Substitutions in a nanobody designed against barstar

The starting design is a 112-residue nanobody that sits against a patch of helices and loops on barstar, the RNase (barnase) inhibitor, from Micromonospora. Every structure and outcome here is a prediction, with no measured affinity behind it.

Target sequence: MTVCRDAAPELPGATVLSGATARTRPALFAALAGALTLPAHLGSTWDALSDVLRDRLDAGPLTLLIIDAGELLVDEPTGQYALLFAVFGDLATSAPHPLRVVLHGASPADR

Starting nanobody: EVQLVESGGGLVQAGGSLRLSCVASGITISDHDMAWYRQPPGNERDWVATIGRRIILYADSVKGRFTVSRDNAKNTLYLQMNSLEPEDTATYYCWDGDERIWGQGTLVTVSS

The two are predicted to dock like this:
Amino acid sequence: MTVCRDAAPELPGATVLSGATARTRPALFAALAGALTLPAHLGSTWDALSDVLRDRLDAGPLTLLIIDAGELLVDEPTGQYALLFAVFGDLATSAPHPLRVVLHGASPADR
Amino acid sequence: EVQLVESGGGLVQAGGSLRLSCVASGITISDHDMAWYRQPPGNERDWVATIGRRIILYADSVKGRFTVSRDNAKNTLYLQMNSLEPEDTATYYCWDGDERIWGQGTLVTVSS
């Protein structure tokens, strides 16, 4: 996970997601589903997200650029942000192709 | 009506162990992402551990010391806490991430 504090980085091929549209878990899942064309059977659980992202990573590397990162999951209980990044971390170490997550606009440490 | 009832908290000395229980009614816990959170005195509620159908995840501060599990026949979620430290002192809450419902909490106090 990389935090970028200045200008939005140039990341060719990155899937871009705004934290402003993902202030809750349902909004985050909807935003990811749209951005990654995830299957219609994507459930609302962290298991379901992990499964479909793993399947996507079977097909090749994935770079997520999250702009407005200070707004990501801010309307959820404290700790949902940490849980999301625990899911990303698990995928980054266990999936066959790399997952890179780049944050812009705020630090995860604020959470 | 969905209800989560925690129990098993108490006073324990540093280095000790404790097992918390969360009995659920109105849901089948094996179908939901279930979690433990804790709120240290005077602080915000922090994530501890999550158990879904396939994933089991822990906060870094408890990894290797705490184990989340469940008994589907009893519809009960557990948190086994080993090698307890004074910093683990908190009210521990059960959370159903799908129903977005908290339990009432159980207090764990770890003395040095």
């Amino acid at each position: 996970m990389t935090v970028c504090r200045d200008a939005a980085p140039e990341l060719p091929g990155a899937t871009v997601l705004s934290g402003a549209t993902a202030r809750t878990r349902p909004a985050l899942f909807a935003a990811l589903a749209g951005a990654l064309t995830l299957p219609a059977h994507l459930g609302s659980t962290w298991d379901a997200l992990s499964d479909v992202l793993r399947d996507r990573l079977d097909a090749g590397p994935l770079t997520l650029l999250i702009i407005d990162a200070g707004e990501l999951l801010v309307d959820e209980p404290t700790g949902q942000y940490a849980l999301l990044f625990a899911v990303f971390g698990d995928l980054a170490t266990s999936a066959p192709h790399p997952l890179r997550v780049v944050l812009h606009g705020a630090s995860p440490a604020d959470r | 009506e969905v209800q989560l009832v925690e129990s098993g908290g108490g006073l324990v000395q540093a280095g000790g162990s404790l097992r918390l229980s969360c009995v659920a009614s109105g849901i089948t816990i094996s179908d939901h992402d279930m979690a433990w959170y804790r709120q240290p005195p005077g602080n915000e509620r922090d994530w501890v551990a999550t158990i879904g159908r396939r994933i089991i995840l822990y906060a870094d501060s408890v990894k290797g010391r705490f184990t989340v599990s469940r008994d589907n026949a009893k519809n009960t979620l557990y948190l086994q806490m080993n090698s307890l430290e004074p910093e683990d002192t908190a009210t521990y809450y059960c959370w159903d991430g799908d129903e977005r419902i908290w339990g009432q909490g159980t207090l764990v106090t770890v003395s040095s």

Residues are numbered sequentially along each chain, not by an antibody scheme. In the binder's CDR1, Asp33 rests on target Trp46 and hydrogen-bonds to its backbone, close to the like charge of target Asp47. In CDR2, Arg53 and Arg54 make backbone hydrogen bonds to that aspartate, Arg54 forms a salt bridge with target Asp51, and Ile55 lies against target Trp46. Binder Trp47, Thr50 and Leu57 between them cover target Gly79, Ala82, Leu83 and Ala86. In CDR3, Trp95 meets target Pro77, Gly97 and Asp98 engage target Arg25, and Arg100 pairs with target Glu76.

Each mutant is built on and compared with the reference, the best design so far, which at first is the starting design. All substitutions are in the binder.

What happens when Arg54→Asn in CDR2 is combined with Gly97→Tyr in CDR3? By the model, this mutant is much less likely to bind. Arg54 pairs with target Asp51 in the reference, and Gly97 makes a backbone hydrogen bond to target Arg25. The mutant cannot be placed reliably, so its contacts are unknown. Losing a positive charge beside an acidic patch could hurt, as could a ring in place of glycine, but the two effects cannot be separated.

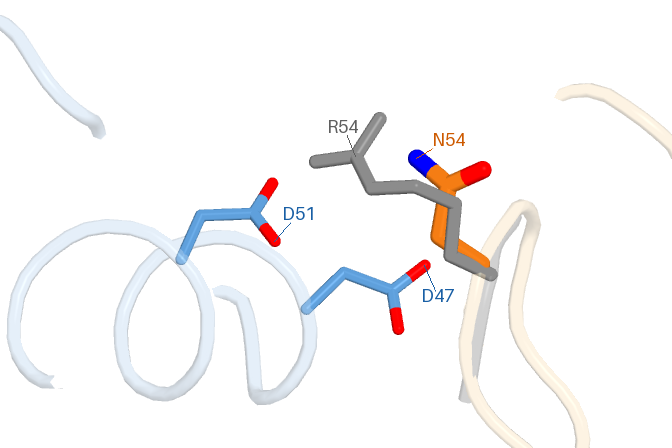
Arg54→Asn is shown with the old side chain in gray, the new one in orange, and target Asp47 and Asp51 in blue. These views use one predicted model apiece and draw its polar contacts as dashes; the text follows the consensus of the predictions, so the two can differ.

How does Ile55→Met in CDR2 fare? The model makes it less likely to bind, and isoleucine stays. Ile55 leans on target Trp46, whereas no dependable arrangement emerges for methionine. Both are hydrophobic, which suggests that shape or flexibility also matters here.

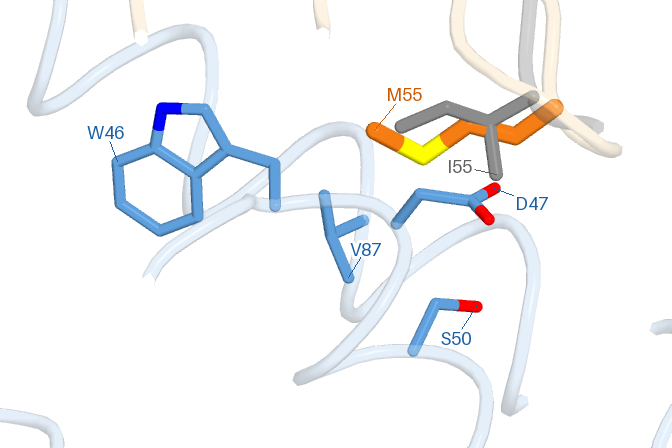
Ile55→Met is shown among target Trp46, Asp47, Ser50 and Val87.

What does Arg100→Ala do in CDR3? Binding becomes far less likely in the model, and the substitution is dropped. Arg100 forms a salt bridge with Glu76 in a target loop. The mutant's position is uncertain, but alanine has neither the reach nor a polar group to engage that carboxylate, a plausible reason for the loss.

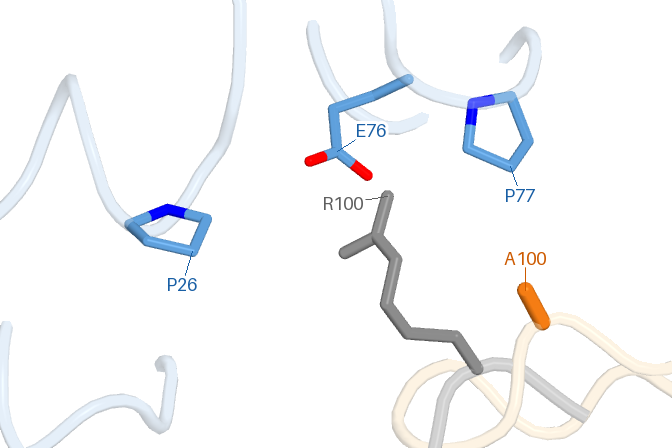
Arg100→Ala appears with target Pro26, Glu76 and Pro77.

And Ile55→Val, back in CDR2? This mutant is predicted to be less likely to bind than the starting design, which remains the reference. Valine keeps isoleucine's branching but is one carbon smaller, so it may fall short of target Trp46. There is no trustworthy structure of the mutant complex to confirm this.

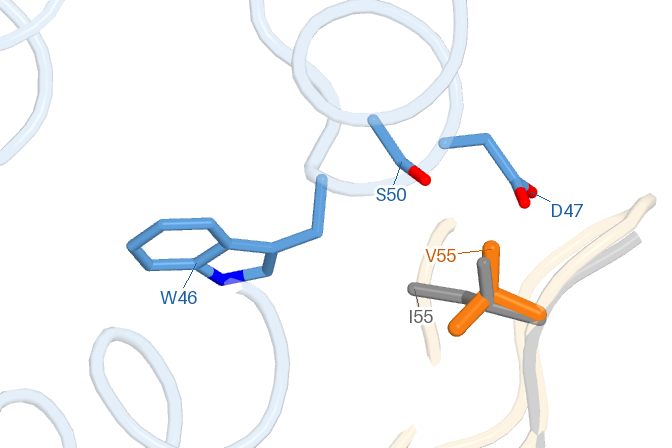
Ile55→Val is laid onto the reference's pose beside target Trp46, Asp47 and Ser50.

What comes of making Ile55→Leu and Leu57→Phe together in CDR2? The pair is much more likely to bind, by the model, and becomes the new reference. Leu55 keeps the contact with target Trp46 and adds both packing and a backbone hydrogen bond with target Asp47. Phe57 covers target Leu83 and Ala86, as leucine does, and extends to Val87 on the same helix. Binder Trp95 also picks up target Gln80. A closer fit across the two helices may explain the gain, though neither substitution can be credited alone.

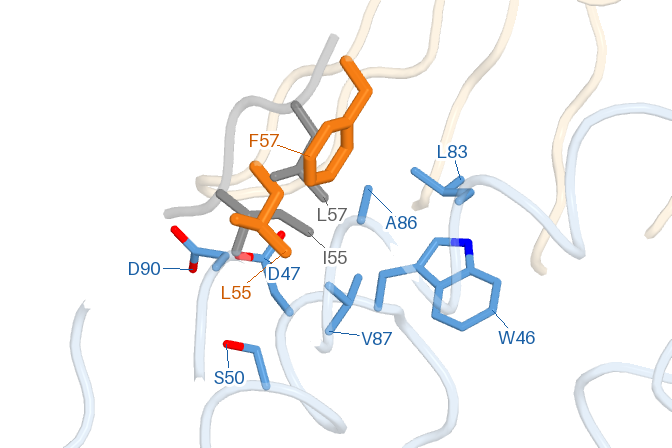
Ile55→Leu and Leu57→Phe are shown with target Trp46, Asp47, Leu83, Ala86 and Val87.

How does the design respond to Thr50→Ile in CDR2 with Trp95→Arg in CDR3? The model finds it far less likely to bind, so neither is kept. In the reference, Thr50 touches target Leu83, and Trp95 lies against target Pro77 and Gln80. The mutant has no well-defined placement. Trading a broad ring for a charged chain may spoil the packing, or isoleucine may crowd its site.

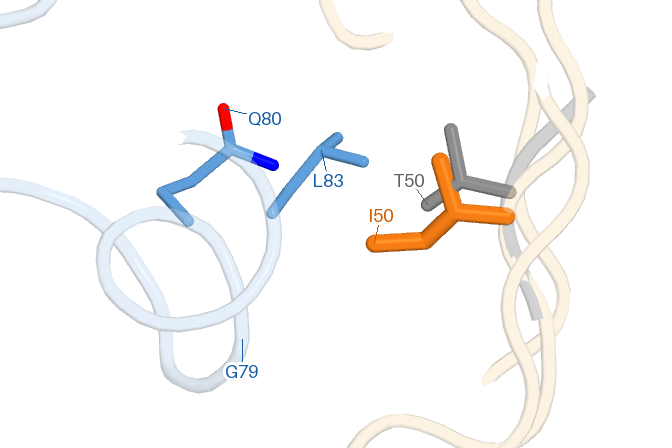
Thr50→Ile is shown near target Gly79, Gln80 and Leu83.

What is the effect of Arg53→Tyr in CDR2? The mutant is about as likely to bind, by the model, and the reference stands. Arg53 at this stage packs against target Asp47 and forms a salt bridge with target Asp51. Tyrosine retains only the backbone hydrogen bond to Asp47. Meanwhile, binder Phe57 gains target Asp90 and binder Leu55 loses target Trp46. The salt bridge appears to be dispensable.

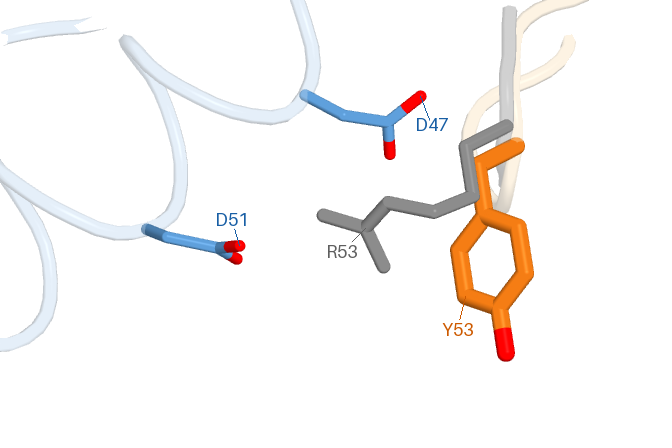
Arg53→Tyr is drawn beside target Asp47 and Asp51.

What follows from Leu55→Arg in the same loop? Predicted binding becomes much less likely, and leucine is retained. Leu55 fits against target Trp46 and Asp47, while the arginine mutant cannot be positioned with confidence. Despite the acidic residues nearby, this spot seems to need a particular nonpolar shape, which would also fit the methionine and valine results.

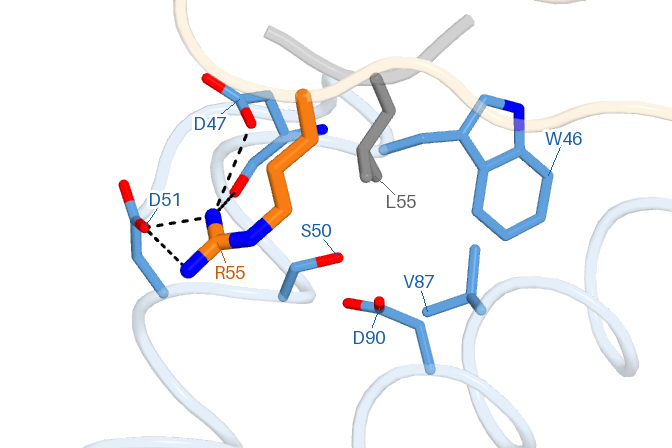
Leu55→Arg is shown among target Trp46, Asp47, Asp51, Val87 and Asp90.

Where does Asp98→Asn in CDR3 lead? It gives a design more likely to bind, by the model, and is carried forward with Leu55 and Phe57. The aspartate's salt bridge with target Arg25 gives way to hydrogen bonds with the side chain and backbone of target Ser44. An amide can donate hydrogen bonds as well as accept them, which may suit this target loop better than a carboxylate does.

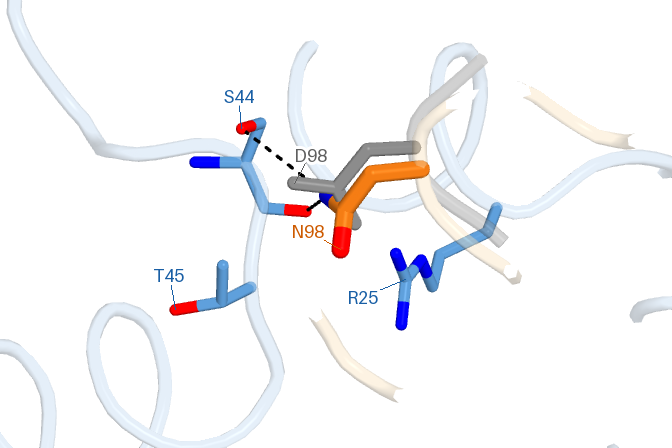
Asp98→Asn appears with target Arg25, Ser44 and Thr45.

What about reversing a CDR2 charge with Arg53→Glu? The modelled likelihood of binding hardly moves, and arginine stays. Glutamate loses the salt bridge to target Asp51 but keeps the packing and backbone hydrogen bond with target Asp47. Binder Arg54 settles against that same Asp47 and is no longer close to the target's own Arg54, and binder Asn98 gains a hydrogen bond to target Arg25. As with tyrosine, the backbone contact seems to count for more than the charge.

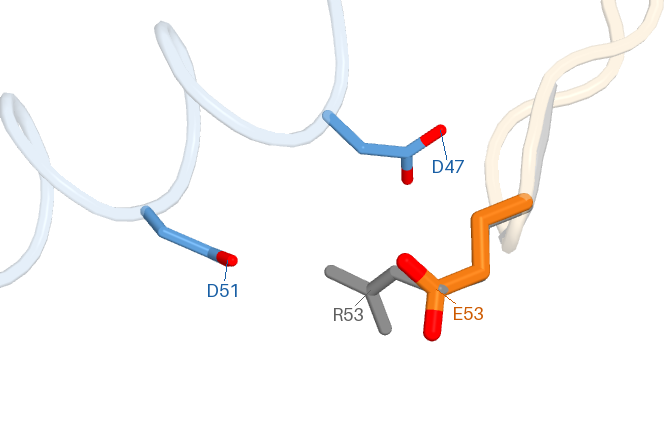
Arg53→Glu is shown next to target Asp47 and Asp51.

How does Gly97→Ala in CDR3 turn out? The model rates this mutant more likely to bind, and it becomes the reference. Glycine's backbone hydrogen bond to target Arg25 is lost, and alanine only grazes that residue, so the local contacts do not explain the gain. Elsewhere, binder Asp33 gains packing with Arg25 and binder Leu55 reaches target Val87 and Asp90, while binder Trp47 leaves target Gly79. The methyl group may act indirectly, by restricting the loop and adjusting how the nanobody sits.

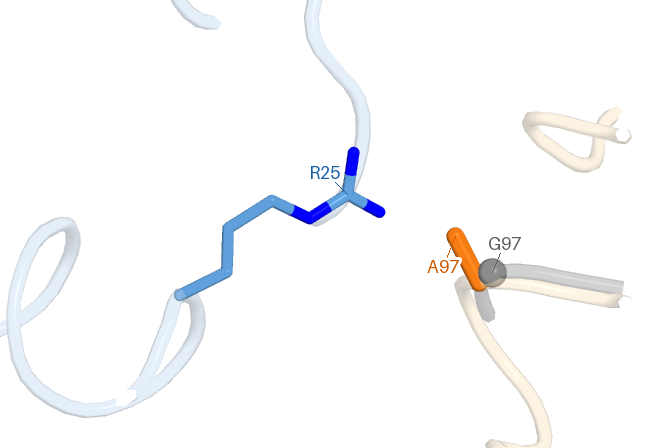
Gly97→Ala is drawn with target Arg25.

What does Phe57→Gly do in CDR2? It leaves the design about equally likely to bind in the model, and is not adopted. The ring spans target Leu83, Ala86, Val87 and Asp90, whereas glycine just brushes Leu83. Binder Trp47, in the framework, gains contacts with target Thr78 and Gly79. Binder Arg45 loses its backbone hydrogen bond to Thr78, and binder Asp33 loses packing with target Arg25 and Trp46. The new contacts may compensate, or the ring may contribute less than its size suggests.

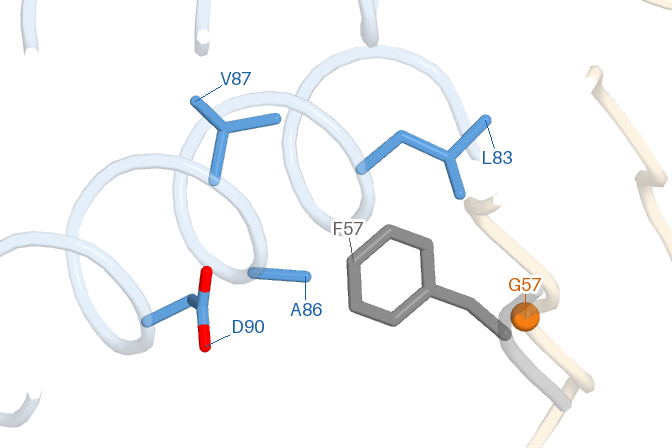
Phe57→Gly is shown over target Leu83, Ala86, Val87 and Asp90.

What happens with Asp33→Val in CDR1? By the model, the mutant is far less likely to bind, and the reference is unchanged. Asp33 now nestles against target Arg25, Thr45 and Trp46, with a salt bridge to the arginine and a hydrogen bond to the tryptophan's backbone. The mutant yields no reliable complex, but a valine side chain can make neither polar interaction. That probably outweighs any relief from the like charge of target Asp47.

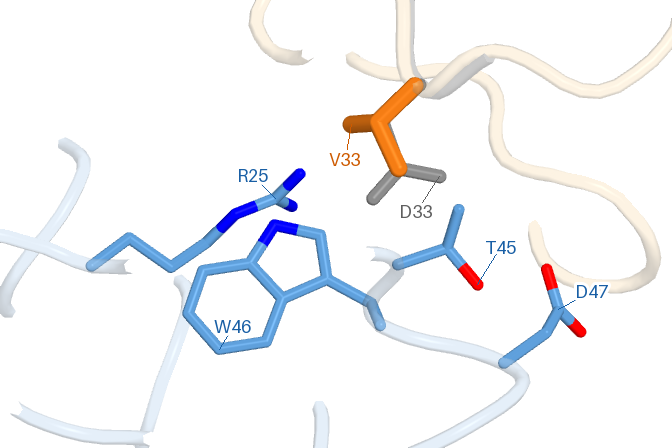
Asp33→Val is overlaid on the reference's pose with target Arg25, Thr45, Trp46 and Asp47.

How does Arg54→Phe in CDR2 compare? It is much less likely to bind, according to the model, and is set aside. In this reference, binder Arg54 forms its salt bridge with target Asp90. Phenylalanine keeps the backbone hydrogen bond to target Asp47 and packs there, but cannot replace the bridge. Binder Leu55 also loses target Val87 and Asp90, and binder Arg53 its packing with Asp47. New contacts from binder Trp47 to target Gly79 and binder Arg100 to target Asp75 do not make up for this. The arginine may help hold CDR2 against the helix bearing Asp90.

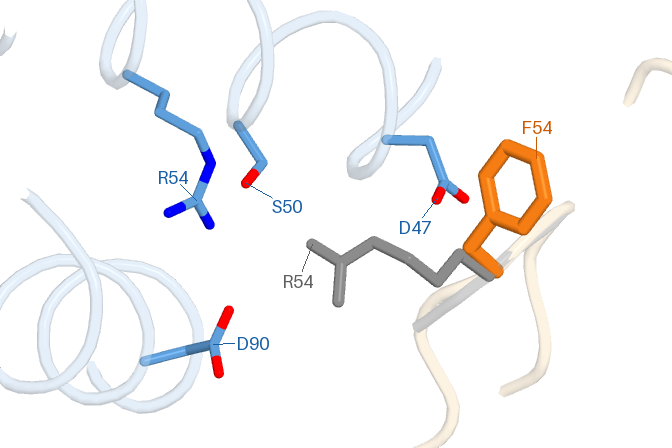
The binder's Arg54→Phe is shown with target Asp47, Ser50, Arg54 and Asp90.

And Phe57→Ile in CDR2? The model sees binding as roughly as likely as before, so phenylalanine remains. Of the ring's partners, isoleucine keeps only target Leu83. Binder Tyr37 and Trp47 gain contacts with target Thr78 as binder Arg45 lets go of it, and binder Arg53 loses its packing with target Asp47 and its bridge to target Asp51. Broad coverage from position 57 again looks optional.

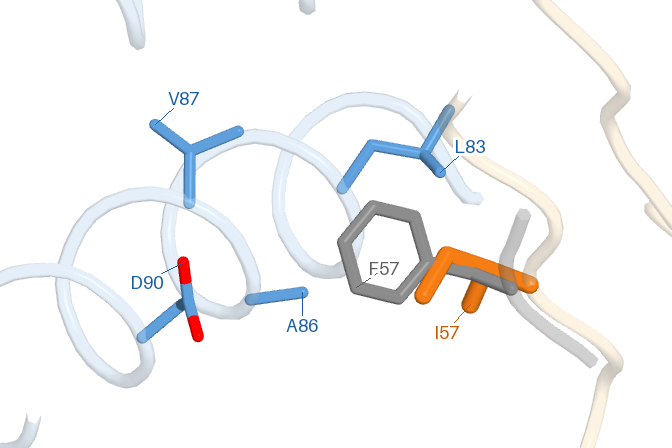
Phe57→Ile appears beside target Leu83, Ala86, Val87 and Asp90.

What comes of Arg100→Tyr in CDR3? The mutant is predicted to be about as likely to bind, and the reference holds. Tyrosine replaces the salt bridge to target Glu76 with a hydrogen bond and packing, while binder Asn98 loses its hydrogen bond to target Arg25. Set beside the earlier alanine result, this suggests that reaching and engaging Glu76 matters more than carrying a positive charge.

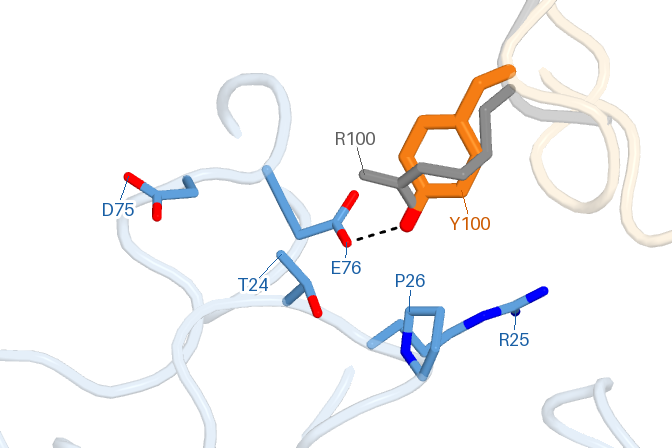
Arg100→Tyr is shown among target Thr24, Arg25, Pro26, Asp75 and Glu76.

What is the effect of Phe57→Glu in CDR2? The likelihood of binding is essentially level, by the model, and the substitution is not kept. Glutamate still lies against target Leu83 and Ala86 but gives up Val87 and Asp90. The surrounding contacts shift as they do with glycine, including the move of binder Trp47 onto target Thr78 and Gly79. The position appears to tolerate very different chemistry.

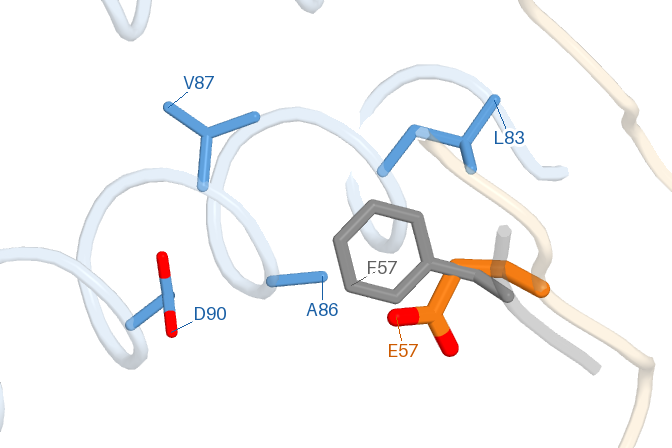
Phe57→Glu is drawn with target Leu83, Ala86, Val87 and Asp90.

How does Asp33→Ile fare in CDR1? The model makes it much less likely to bind, and aspartate stays. No credible placement is found for the mutant. Like valine, isoleucine is branched and nonpolar, and cannot supply the salt bridge to target Arg25 or the side-chain hydrogen bond to the backbone of target Trp46. Both results point to a need for polar pairing here.

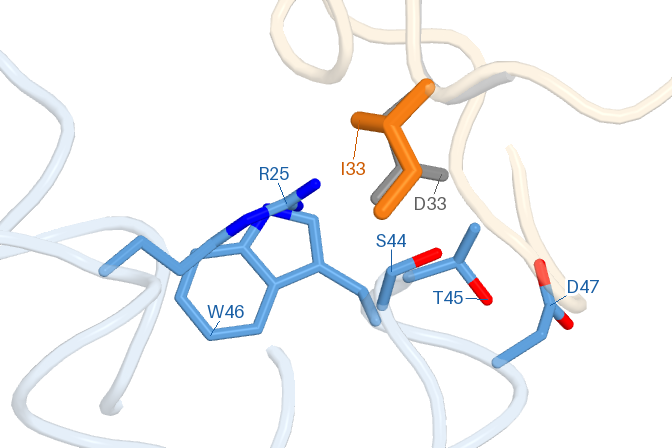
Asp33→Ile is laid onto the reference's pose near target Arg25, Ser44, Thr45, Trp46 and Asp47.

What does Gly52→Arg do in CDR2? Binding is far less likely in the model, and glycine is kept. Gly52 makes only glancing contact with target Asp47, and the mutant's placement is unresolved, so contacts alone do not explain the result. There may be no room for a long side chain, or the loop may depend on glycine's backbone freedom.

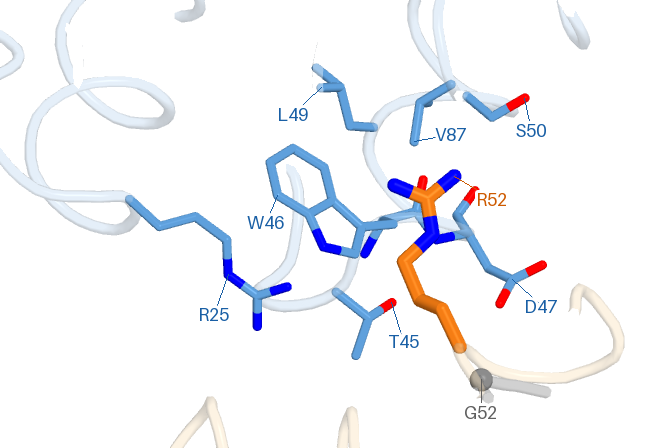
Gly52→Arg is overlaid on the reference's pose among target Arg25, Trp46, Asp47, Leu49, Ser50 and Val87.

The best design overall carries Ile55→Leu, Leu57→Phe, Gly97→Ala and Asp98→Asn. By the model, it is much more likely to bind than the starting design, and its interface is predicted with confidence.

Final nanobody: EVQLVESGGGLVQAGGSLRLSCVASGITISDHDMAWYRQPPGNERDWVATIGRRLIFYADSVKGRFTVSRDNAKNTLYLQMNSLEPEDTATYYCWDANERIWGQGTLVTVSS

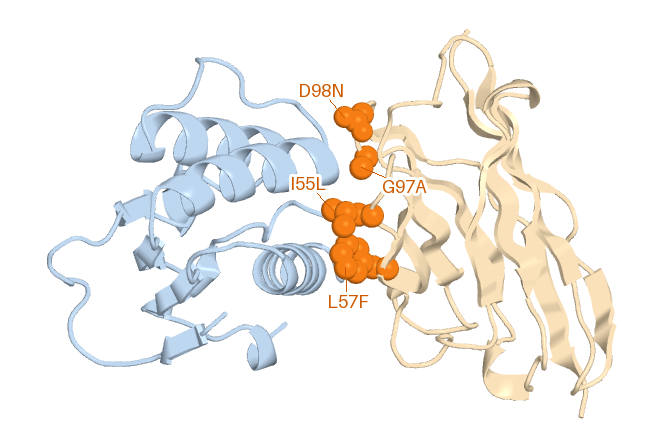
The whole final complex is shown with the target in pale blue, the binder in pale orange, and the side chains that differ from the start as orange spheres.

What, then, does this target want from a binder? Around target Arg25, Trp46 and Asp47, the predictions favor aspartate at binder position 33 for polar pairing and leucine at 55 for packing, with arginine at 54 reaching a target carboxylate. In CDR3 they favor alanine at 97, asparagine at 98 facing target Ser44, and a long side chain at 100, arginine or tyrosine, that can bond to target Glu76. Binder Thr50 and Trp95 are best left against target Leu83 and Pro77, although they are only tested together.

Binder positions 53 and 57 are permissive despite their contacts, so neither appears to carry the interface through its side chain. The predictions disfavor branched nonpolar residues at 33, arginine in place of Gly52, phenylalanine at 54, methionine, valine or arginine at 55, and trimming position 100 to alanine.